Client: A glutamate on one of the target's helices meets tyrosine, arginine, methionine and leucine from my nanobody, all at once. The target is a HEPN domain-containing protein from Sulfobacillus thermosulfidooxidans.

Target sequence: MRERFSMNDPVKMWRAYAQEDLDVARHAVSVGWLNSACFHAQQCGEKWLKALLTYYGQPVPRSHDLDYLADLVEPFAKNVGDIREATLVLTEYAVSSRYPSPLEIDVDEAAQAVSYAQQIQEWAEVHLARSAD

Starting nanobody: DVQLVESGGGLVQPGGSLRLSCAASGDISGIFTMGWYRQAPGKQRELVATISSSDRIAYADSVKGRFTISRDNAKNTVYLQMNSLRPEDTAVYYCNAMKRISDDNIALYWGQGTLVTVSS

Co-folded model of the target and the binder:
């Protein structure tokens, strides 16, 4: 008999954590915590890409580079081009800056980051919806 | 450990062109993305353009079709060709770079900025 399931289904765990990050990012925008909003938007995108790597039985690197993670997913997924802008832009927000930034994030940038995370989530959910739920 | 030096800013008339350069030096191994941000007086920062080591590019909607980002790997330099300049492009333009330090650690570096003024 094949392995039927585990209460710690890794794909389900990645999805749950990614959704939590998106919810936190949206709330952070609403209360003006703009750096946190961007960080959690990046984390949402990262966890969705890692969910897909896990779903496709691929190694999950510790990378925070979303464009690179999308490259690893691309052989198994369709329409990765739809999220390339999102992955390229969001990656900056994974940074723990070692030097002061001369530039502050504003609400419009944070809202765009959340929108990019939503785009990655919607794209990824299409691919997981084909699975044997 | 990474230094970014911008050049090419200046005063230009509407409709004119400028080319910005950003030269990276120091411990540049591991840089995987470089790009340009700008901040106009009294405004917040805006991503202008970014280019990855795989030549993937993103532009702000406000500059698409007018600005072109490119890279010269031999010189470790990124360029921003700015055409059809408008007064709303007036800003300090900052180069940045992302460098992979370890598997799960990315550092971000900024240049000092170069002023572009578009005025008749």
């Amino acid at each position: 008999m094949r392995e039927r399931f585990s209460m710690n289904d890794p794909v389900k765990m990645w999805r749950a954590y990614a959704q939590e990050d998106l919810d936190v990012a949206r709330h952070a925008v609403s209360v003006g915590w703009l750096n946190s909003a961007c960080f959690h938007a990046q984390q949402c995108g990262e966890k969705w890409l890692k969910a897909l790597l896990t779903y496709y039985g691929q190694p999950v690197p510790r990378s925070h580079d979303l464009d690179y993670l999308a490259d690893l997913v691309e052989p198994f997924a369709k329409n990765v081009g739809d999220i390339r802008e999102a992955t390229l832009v969001l990656t900056e927000y994974a940074v723990s800056s070692r030097y002061p930034s001369p530039l502050e994030i504003d609400v419009d940038e944070a809202a765009q980051a959340v929108s990019y995370a939503q785009q990655i989530q919607e794209w990824a959910e299409v691919h997981l919806a084909r699975s044997a739920d | 450990d990474v230094q970014l030096v911008e050049s090419g800013g200046g005063l230009v008339q509407p409709g004119g062109s400028l080319r910005l350069s950003c030269a990276a030096s120091g411990d540049i191994s591991g840089i995987f993305t470089m790009g340009w941000y700008r901040q106009a007086p009294g405004k917040q920062r805006e991503l202008v353009a970014t280019i990855s080591s795989s030549d993937r590019i993103a532009y702000a909607d406000s500059v698409k079709g007018r600005f072109t980002i490119s890279r010269d790997n031999a010189k470790n330099t990124v360029y921003l060709q700015m055409n059809s300049l408008r007064p709303e492009d007036t800003a300090v333009y900052y180069c940045n770079a992302m460098k992979r330090i370890s598997d799960d650690n990315i550092a971000l570096y900024w240049g000092q900025g170069t002023l572009v003024t578009v005025s008749s």

Consultant: That is target E92, numbering sequentially along each chain rather than by an antibody scheme. The site also includes the acidic D65, D67 and D71 and the nonpolar L88, V89, V95 and L103. All the complexes are models, and the binding outcomes are predicted from them, not measured. Each trial is compared with the baseline, the best design so far.

Client: What do N96D, M98E and I106L do in the binder's CDR3?

Consultant: Predicted affinity falls sharply, and no reliable pose emerges. In the baseline, M98 rests against target T91 and E92, N96 grazes E92, and I106 meets target H64 and V95. Two new acids beside E92 may repel it, though neither is tested alone.

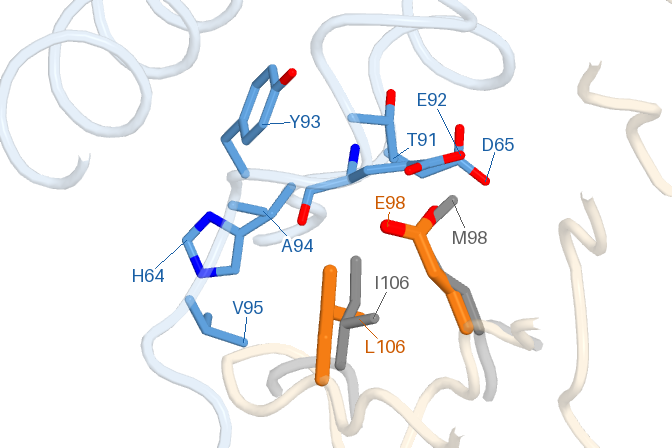
Binder edits I106L and M98E near target H64, T91, E92 and V95, with old side chains gray, new ones orange and target residues blue. Dashes in these pictures mark polar contacts in a single prediction; a bond that most other predictions lack is treated as absent in the text.

Client: How about I57L with I106L?

Consultant: Predicted binding is essentially unchanged, so the baseline stays. Either side chain at CDR2 position 57 only brushes target L88. L106 keeps target H64 but loses V95, suggesting some tolerance for a different nonpolar shape.

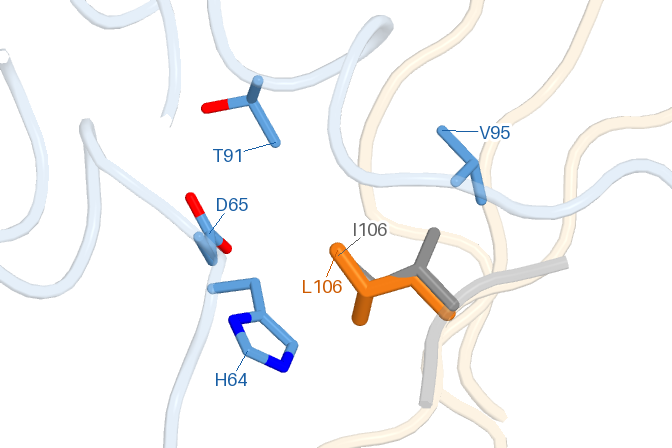
Binder edit I106L beside target H64 and V95.

Client: And T33W with R56M?

Consultant: The pair is predicted to impair binding severely. R56, in CDR2, forms salt bridges with target D67 and D71, which methionine cannot do. Tryptophan also adds bulk in CDR1, where T33 skims target L88. Either could matter, and the variant's placement is too uncertain to tell.

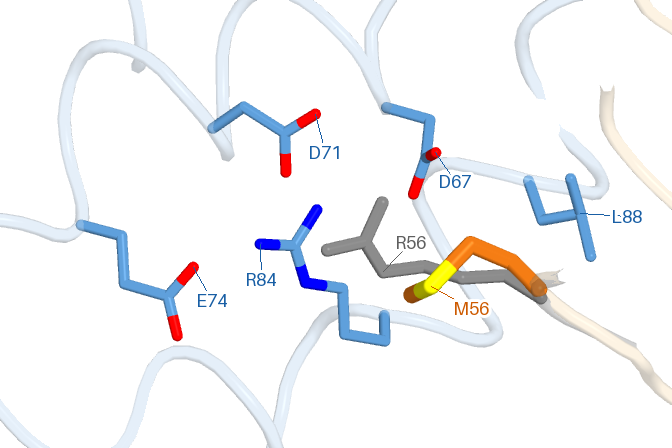
Binder edit R56M, overlaid on the baseline's pose, near target D67, D71 and R84.

Client: What comes of R56F, M98F and D104V?

Consultant: This design is predicted to bind far worse, with no dependable pose. It removes the charges that pair R56 with target D67 and D71, and D104 with target R62. It also puts a rigid ring where M98 meets target T91 and E92. The effects cannot be separated.

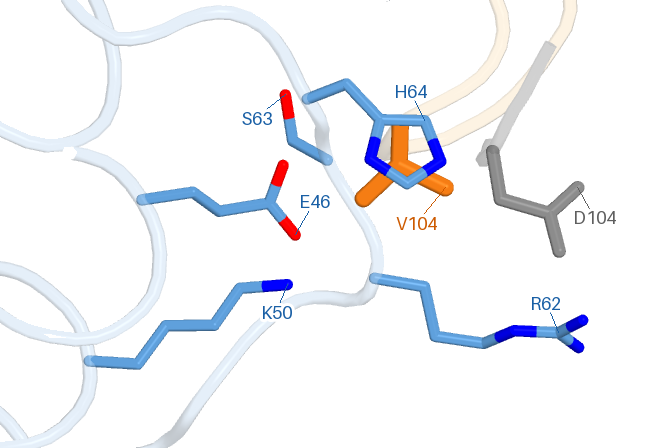
Binder edit D104V, overlaid on the baseline's pose, near target R62, S63 and H64.

Client: What about F32R, A58K and R100N?

Consultant: The modelled interface deteriorates badly, leaving the new contacts uncertain. Baseline F32 lies against target D65 and T91, R100 pairs with that same aspartate, and A58 lightly touches target E85, L88 and V89. Changing both partners of D65 is a plausible cause.

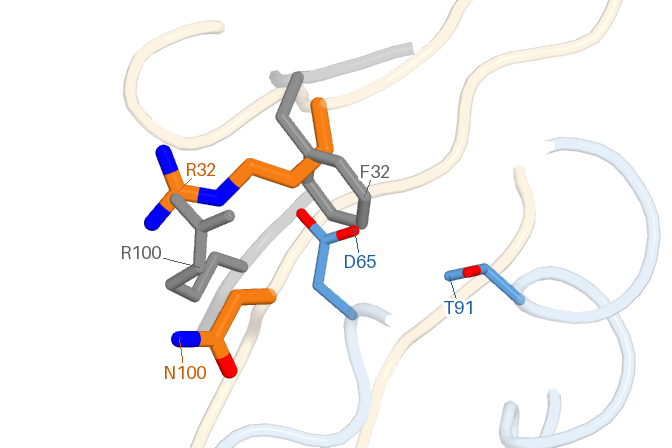
Binder edits F32R and R100N, overlaid on the baseline's pose, beside target D65 and T91.

Client: And R100N with I106Q and L108H?

Consultant: Predicted affinity falls steeply, and the binder has no settled position. The charge facing target D65 is gone, and two nonpolar side chains covering target V95 become more polar. Both changes could contribute.

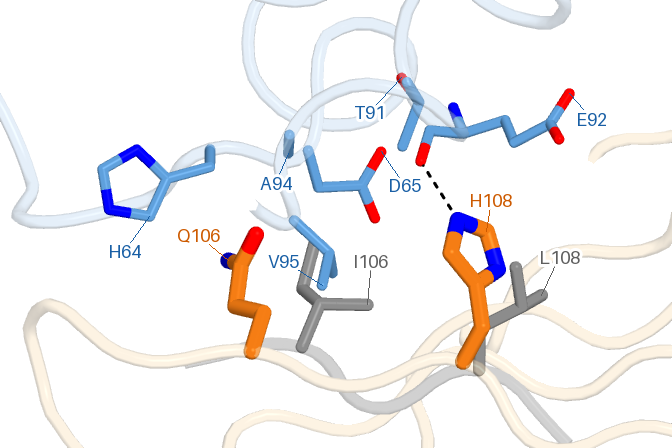
Binder edits L108H and I106Q near target H64, E92 and V95.

Client: How do D103W, D104E and Y109P fare?

Consultant: They are predicted to impair binding greatly. In the baseline, D103 skirts target residues 62 to 64, D104 pairs with target R62, and Y109 leans on target Y99. Proline or the bulky tryptophan might distort CDR3, but there is no trustworthy pose to show it.

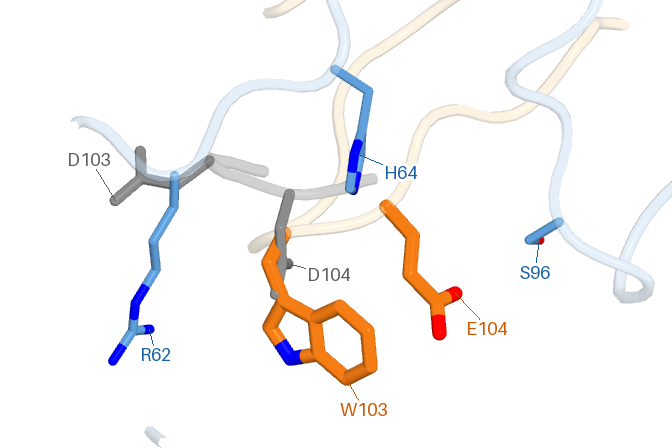
Binder edits D104E and D103W near target R62, H64 and S96.

Client: What does R56I do alone?

Consultant: Predicted affinity falls a long way, and no convincing pose remains. This isolates position 56. Arginine bridges to target D67 and D71, whereas isoleucine is short and uncharged. Those bridges apparently outweigh any repulsion from the nearby target R84.

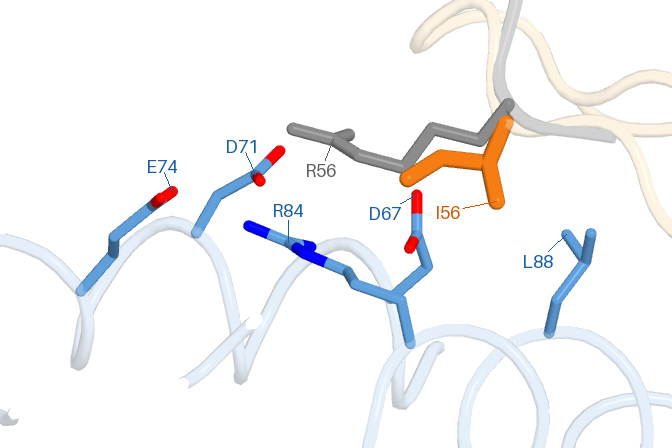
Binder edit R56I, overlaid on the baseline's pose, near target D67, D71 and R84.

Client: And R56K with N96L and Y109D?

Consultant: The variant is predicted to bind much worse and cannot be placed reliably. Lysine keeps the charge but may not span two target aspartates as arginine's forked tip does. However, leucine near target E92 or losing the ring against target Y99 could also be responsible.

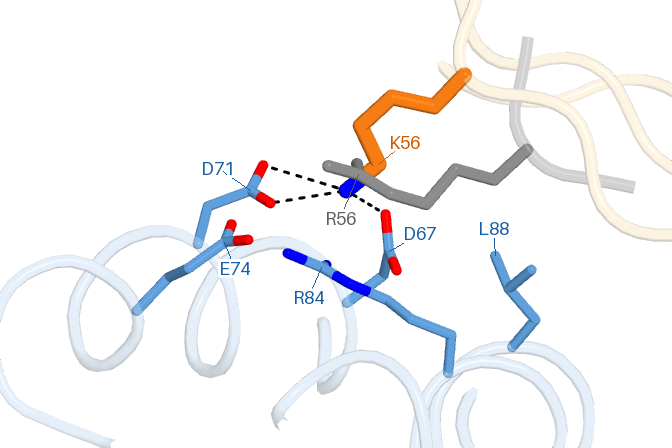
Binder edit R56K near target D67, D71 and R84.

Client: What happens with F32H and N105H?

Consultant: The modelled interface deteriorates greatly, with no clear arrangement left. Histidine is smaller and more polar than the phenylalanine against target D65 and T91, so it may fit less well. N105 only grazes target H64, S96 and R98, but its edit cannot be ruled out.

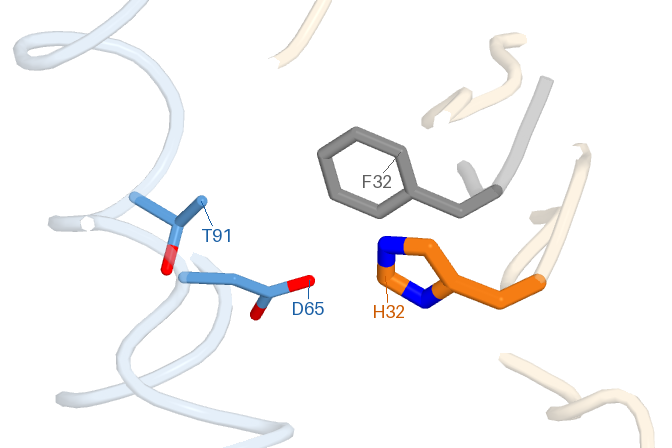
Binder edit F32H beside target D65 and T91.

Client: How about F32E and I101K?

Consultant: Predicted affinity again falls heavily, and the pose is unresolved. F32E would bring an acid toward target D65, while I101K would put a positive charge where isoleucine touches target R98. Repulsion is plausible at both places.

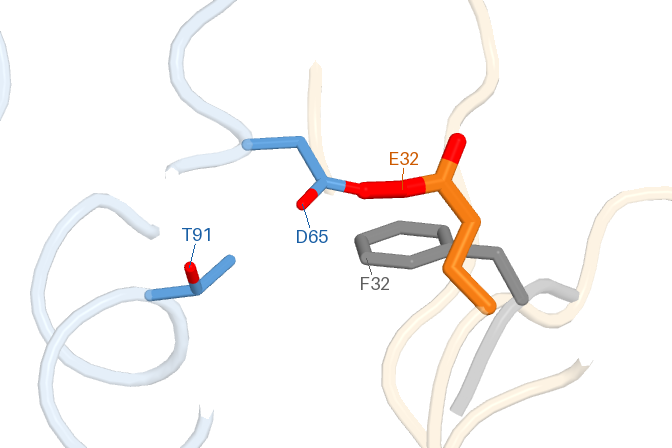
Binder edit F32E beside target D65 and T91.

Client: And T33S with R56W?

Consultant: This pair is predicted to bind far worse. W56 lies against target G81 and R84, without the salt bridges, and S33 has no stable contact. Binder Y37 also loses its packing against target E92 and L103. New contacts, including a hydrogen bond from binder S52 to target D67, evidently do not compensate.

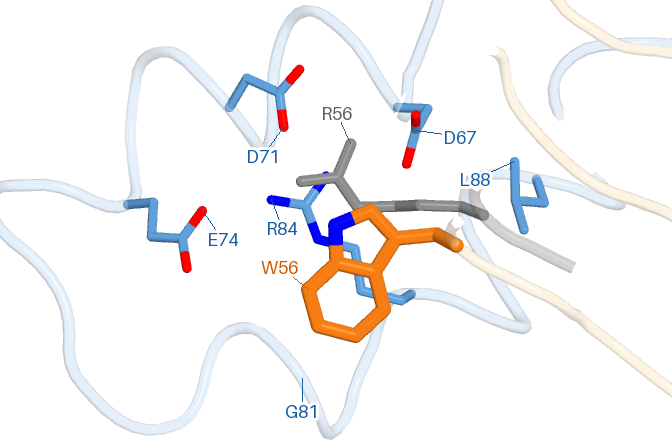
Binder edit R56W near target D67, D71, G81 and R84.

Client: What do M98L and D104E give?

Consultant: Predicted affinity rises, and both edits enter the baseline. L98 still sits against target T91 and E92. E104 keeps the salt bridge to target R62 and the backbone hydrogen bond to H64. Elsewhere, binder R45 gains a hydrogen bond to the backbone of target L103 and contact with I105. Similar chemistry in a different shape may fit better, though neither edit can take the credit alone.

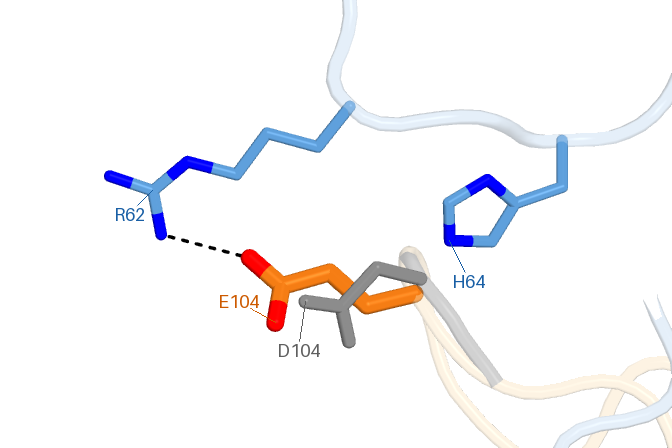
Binder edit D104E beside target R62 and H64.

Client: What about T33D?

Consultant: It is predicted to impair binding severely, so T33 stays. Aspartate, like threonine, only brushes target L88, and binder R45 loses contact with target I105. These small changes do not explain so large an effect, although another acid may be costly on this acidic surface.

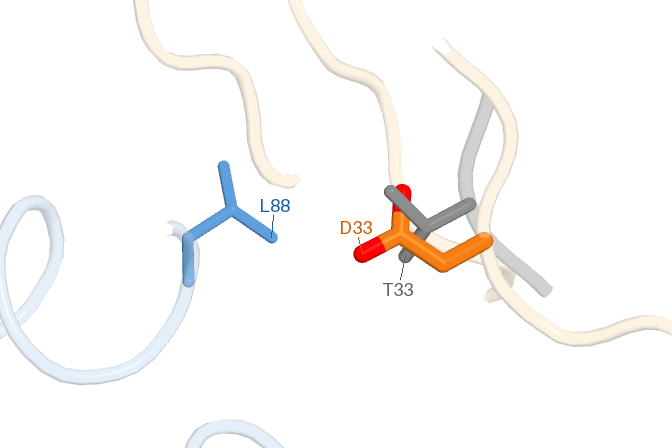
Binder edit T33D beside target L88.

Client: And A58Y?

Consultant: The modelled interface improves, and Y58 joins the baseline. Alanine scarcely reaches target E85, L88 and V89, while tyrosine settles against all three. The ring probably covers helix surface that CDR2 leaves open with alanine, enough to offset binder R45 losing contact with target E104 and I105.

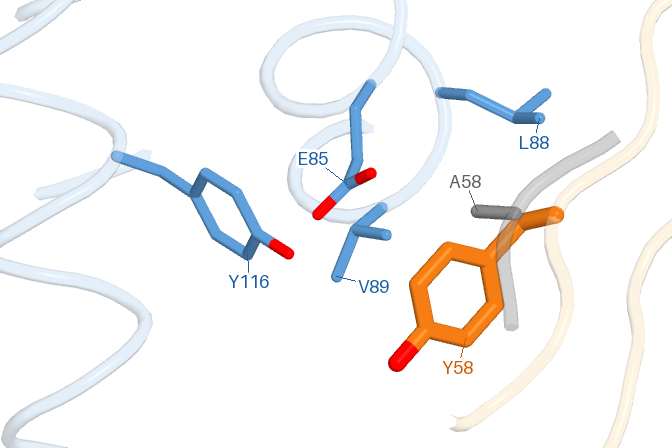
Binder edit A58Y near target E85, L88, V89 and Y116.

Client: How do S52L, R56Y and I57A fare?

Consultant: Predicted affinity falls drastically, with no credible pose, and the baseline holds. S52 and I57 make only glancing contacts, so losing the bridges from R56 to target D67 and D71 is the likeliest cause, consistent with R56I.

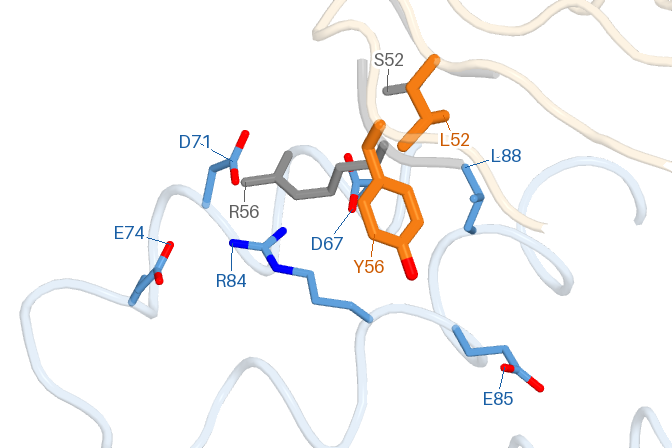
Binder edits R56Y and S52L, overlaid on the baseline's pose, near target D67, D71, R84 and L88.

Client: What comes of S52N, S53D and L108M?

Consultant: Together they are predicted to improve binding, and all three carry forward. N52 forms a hydrogen bond to target D67, which serine hardly touches. M108 reaches target E92 and V95, where the baseline's leucine meets only V95. D53 has no lasting contact. Binder K64 also gains a salt bridge to target E85, and binder I106 a backbone hydrogen bond to target S96. Longer reach at 52 and 108 may help, but their shares are unknown.

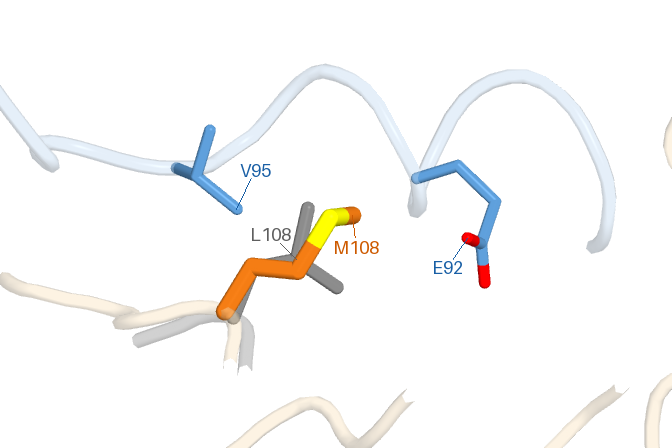
Binder edit L108M beside target E92 and V95.

Client: And R100F?

Consultant: That design is predicted to bind worse, so R100 stays. The salt bridge to target D65 gives way to a faint contact from the ring, suggesting that positive charge is useful here.

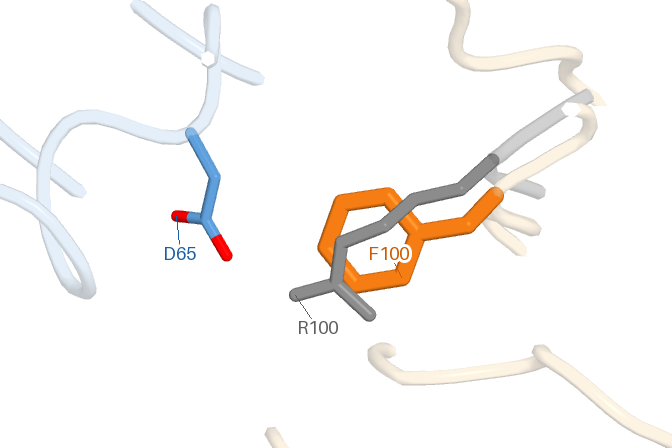
Binder edit R100F beside target D65.

Client: Which design comes out best overall?

Consultant: The one carrying S52N, S53D, A58Y, M98L, D104E and L108M. It is predicted to bind far better than the start, and its interface is modelled with confidence.

Final nanobody: DVQLVESGGGLVQPGGSLRLSCAASGDISGIFTMGWYRQAPGKQRELVATINDSDRIYYADSVKGRFTISRDNAKNTVYLQMNSLRPEDTAVYYCNALKRISDENIAMYWGQGTLVTVSS

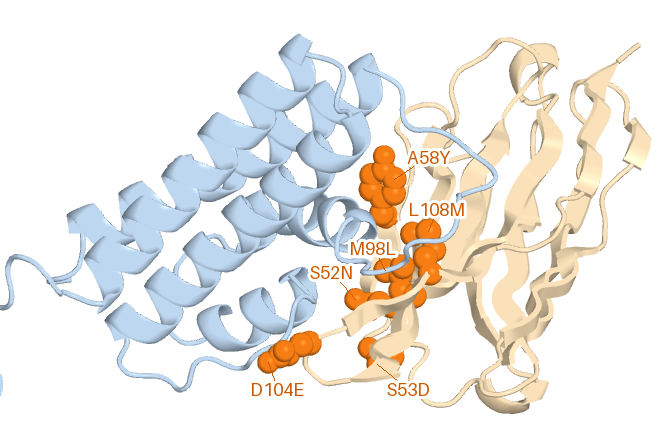
The whole final complex, with the target pale blue, the binder pale orange and side chains that differ from the start as orange spheres.

Client: So what does this target want from a binder?

Consultant: The predictions favor complementary charges: binder R56 facing target D67 and D71, R100 facing target D65, and an acid at 104 facing target R62. Single edits support both arginines, especially R56. They also support tyrosine over alanine at 58, against target E85, L88 and V89.

With less certainty, since the edits come in groups, the predictions favor a hydrogen-bonding asparagine at binder position 52 and nonpolar side chains at 32, 98, 106 and 108. The framework contributes too, although no trial tests these contacts: Y37 forms a hydrogen bond to target E92, R45 pairs with target E109, and both join W110 around target L103.

The models argue against stripping the charge from either binder R56 or R100, and against aspartate at 33. Combinations that put polar or charged side chains at the binder's nonpolar contacts are also predicted to bind far worse.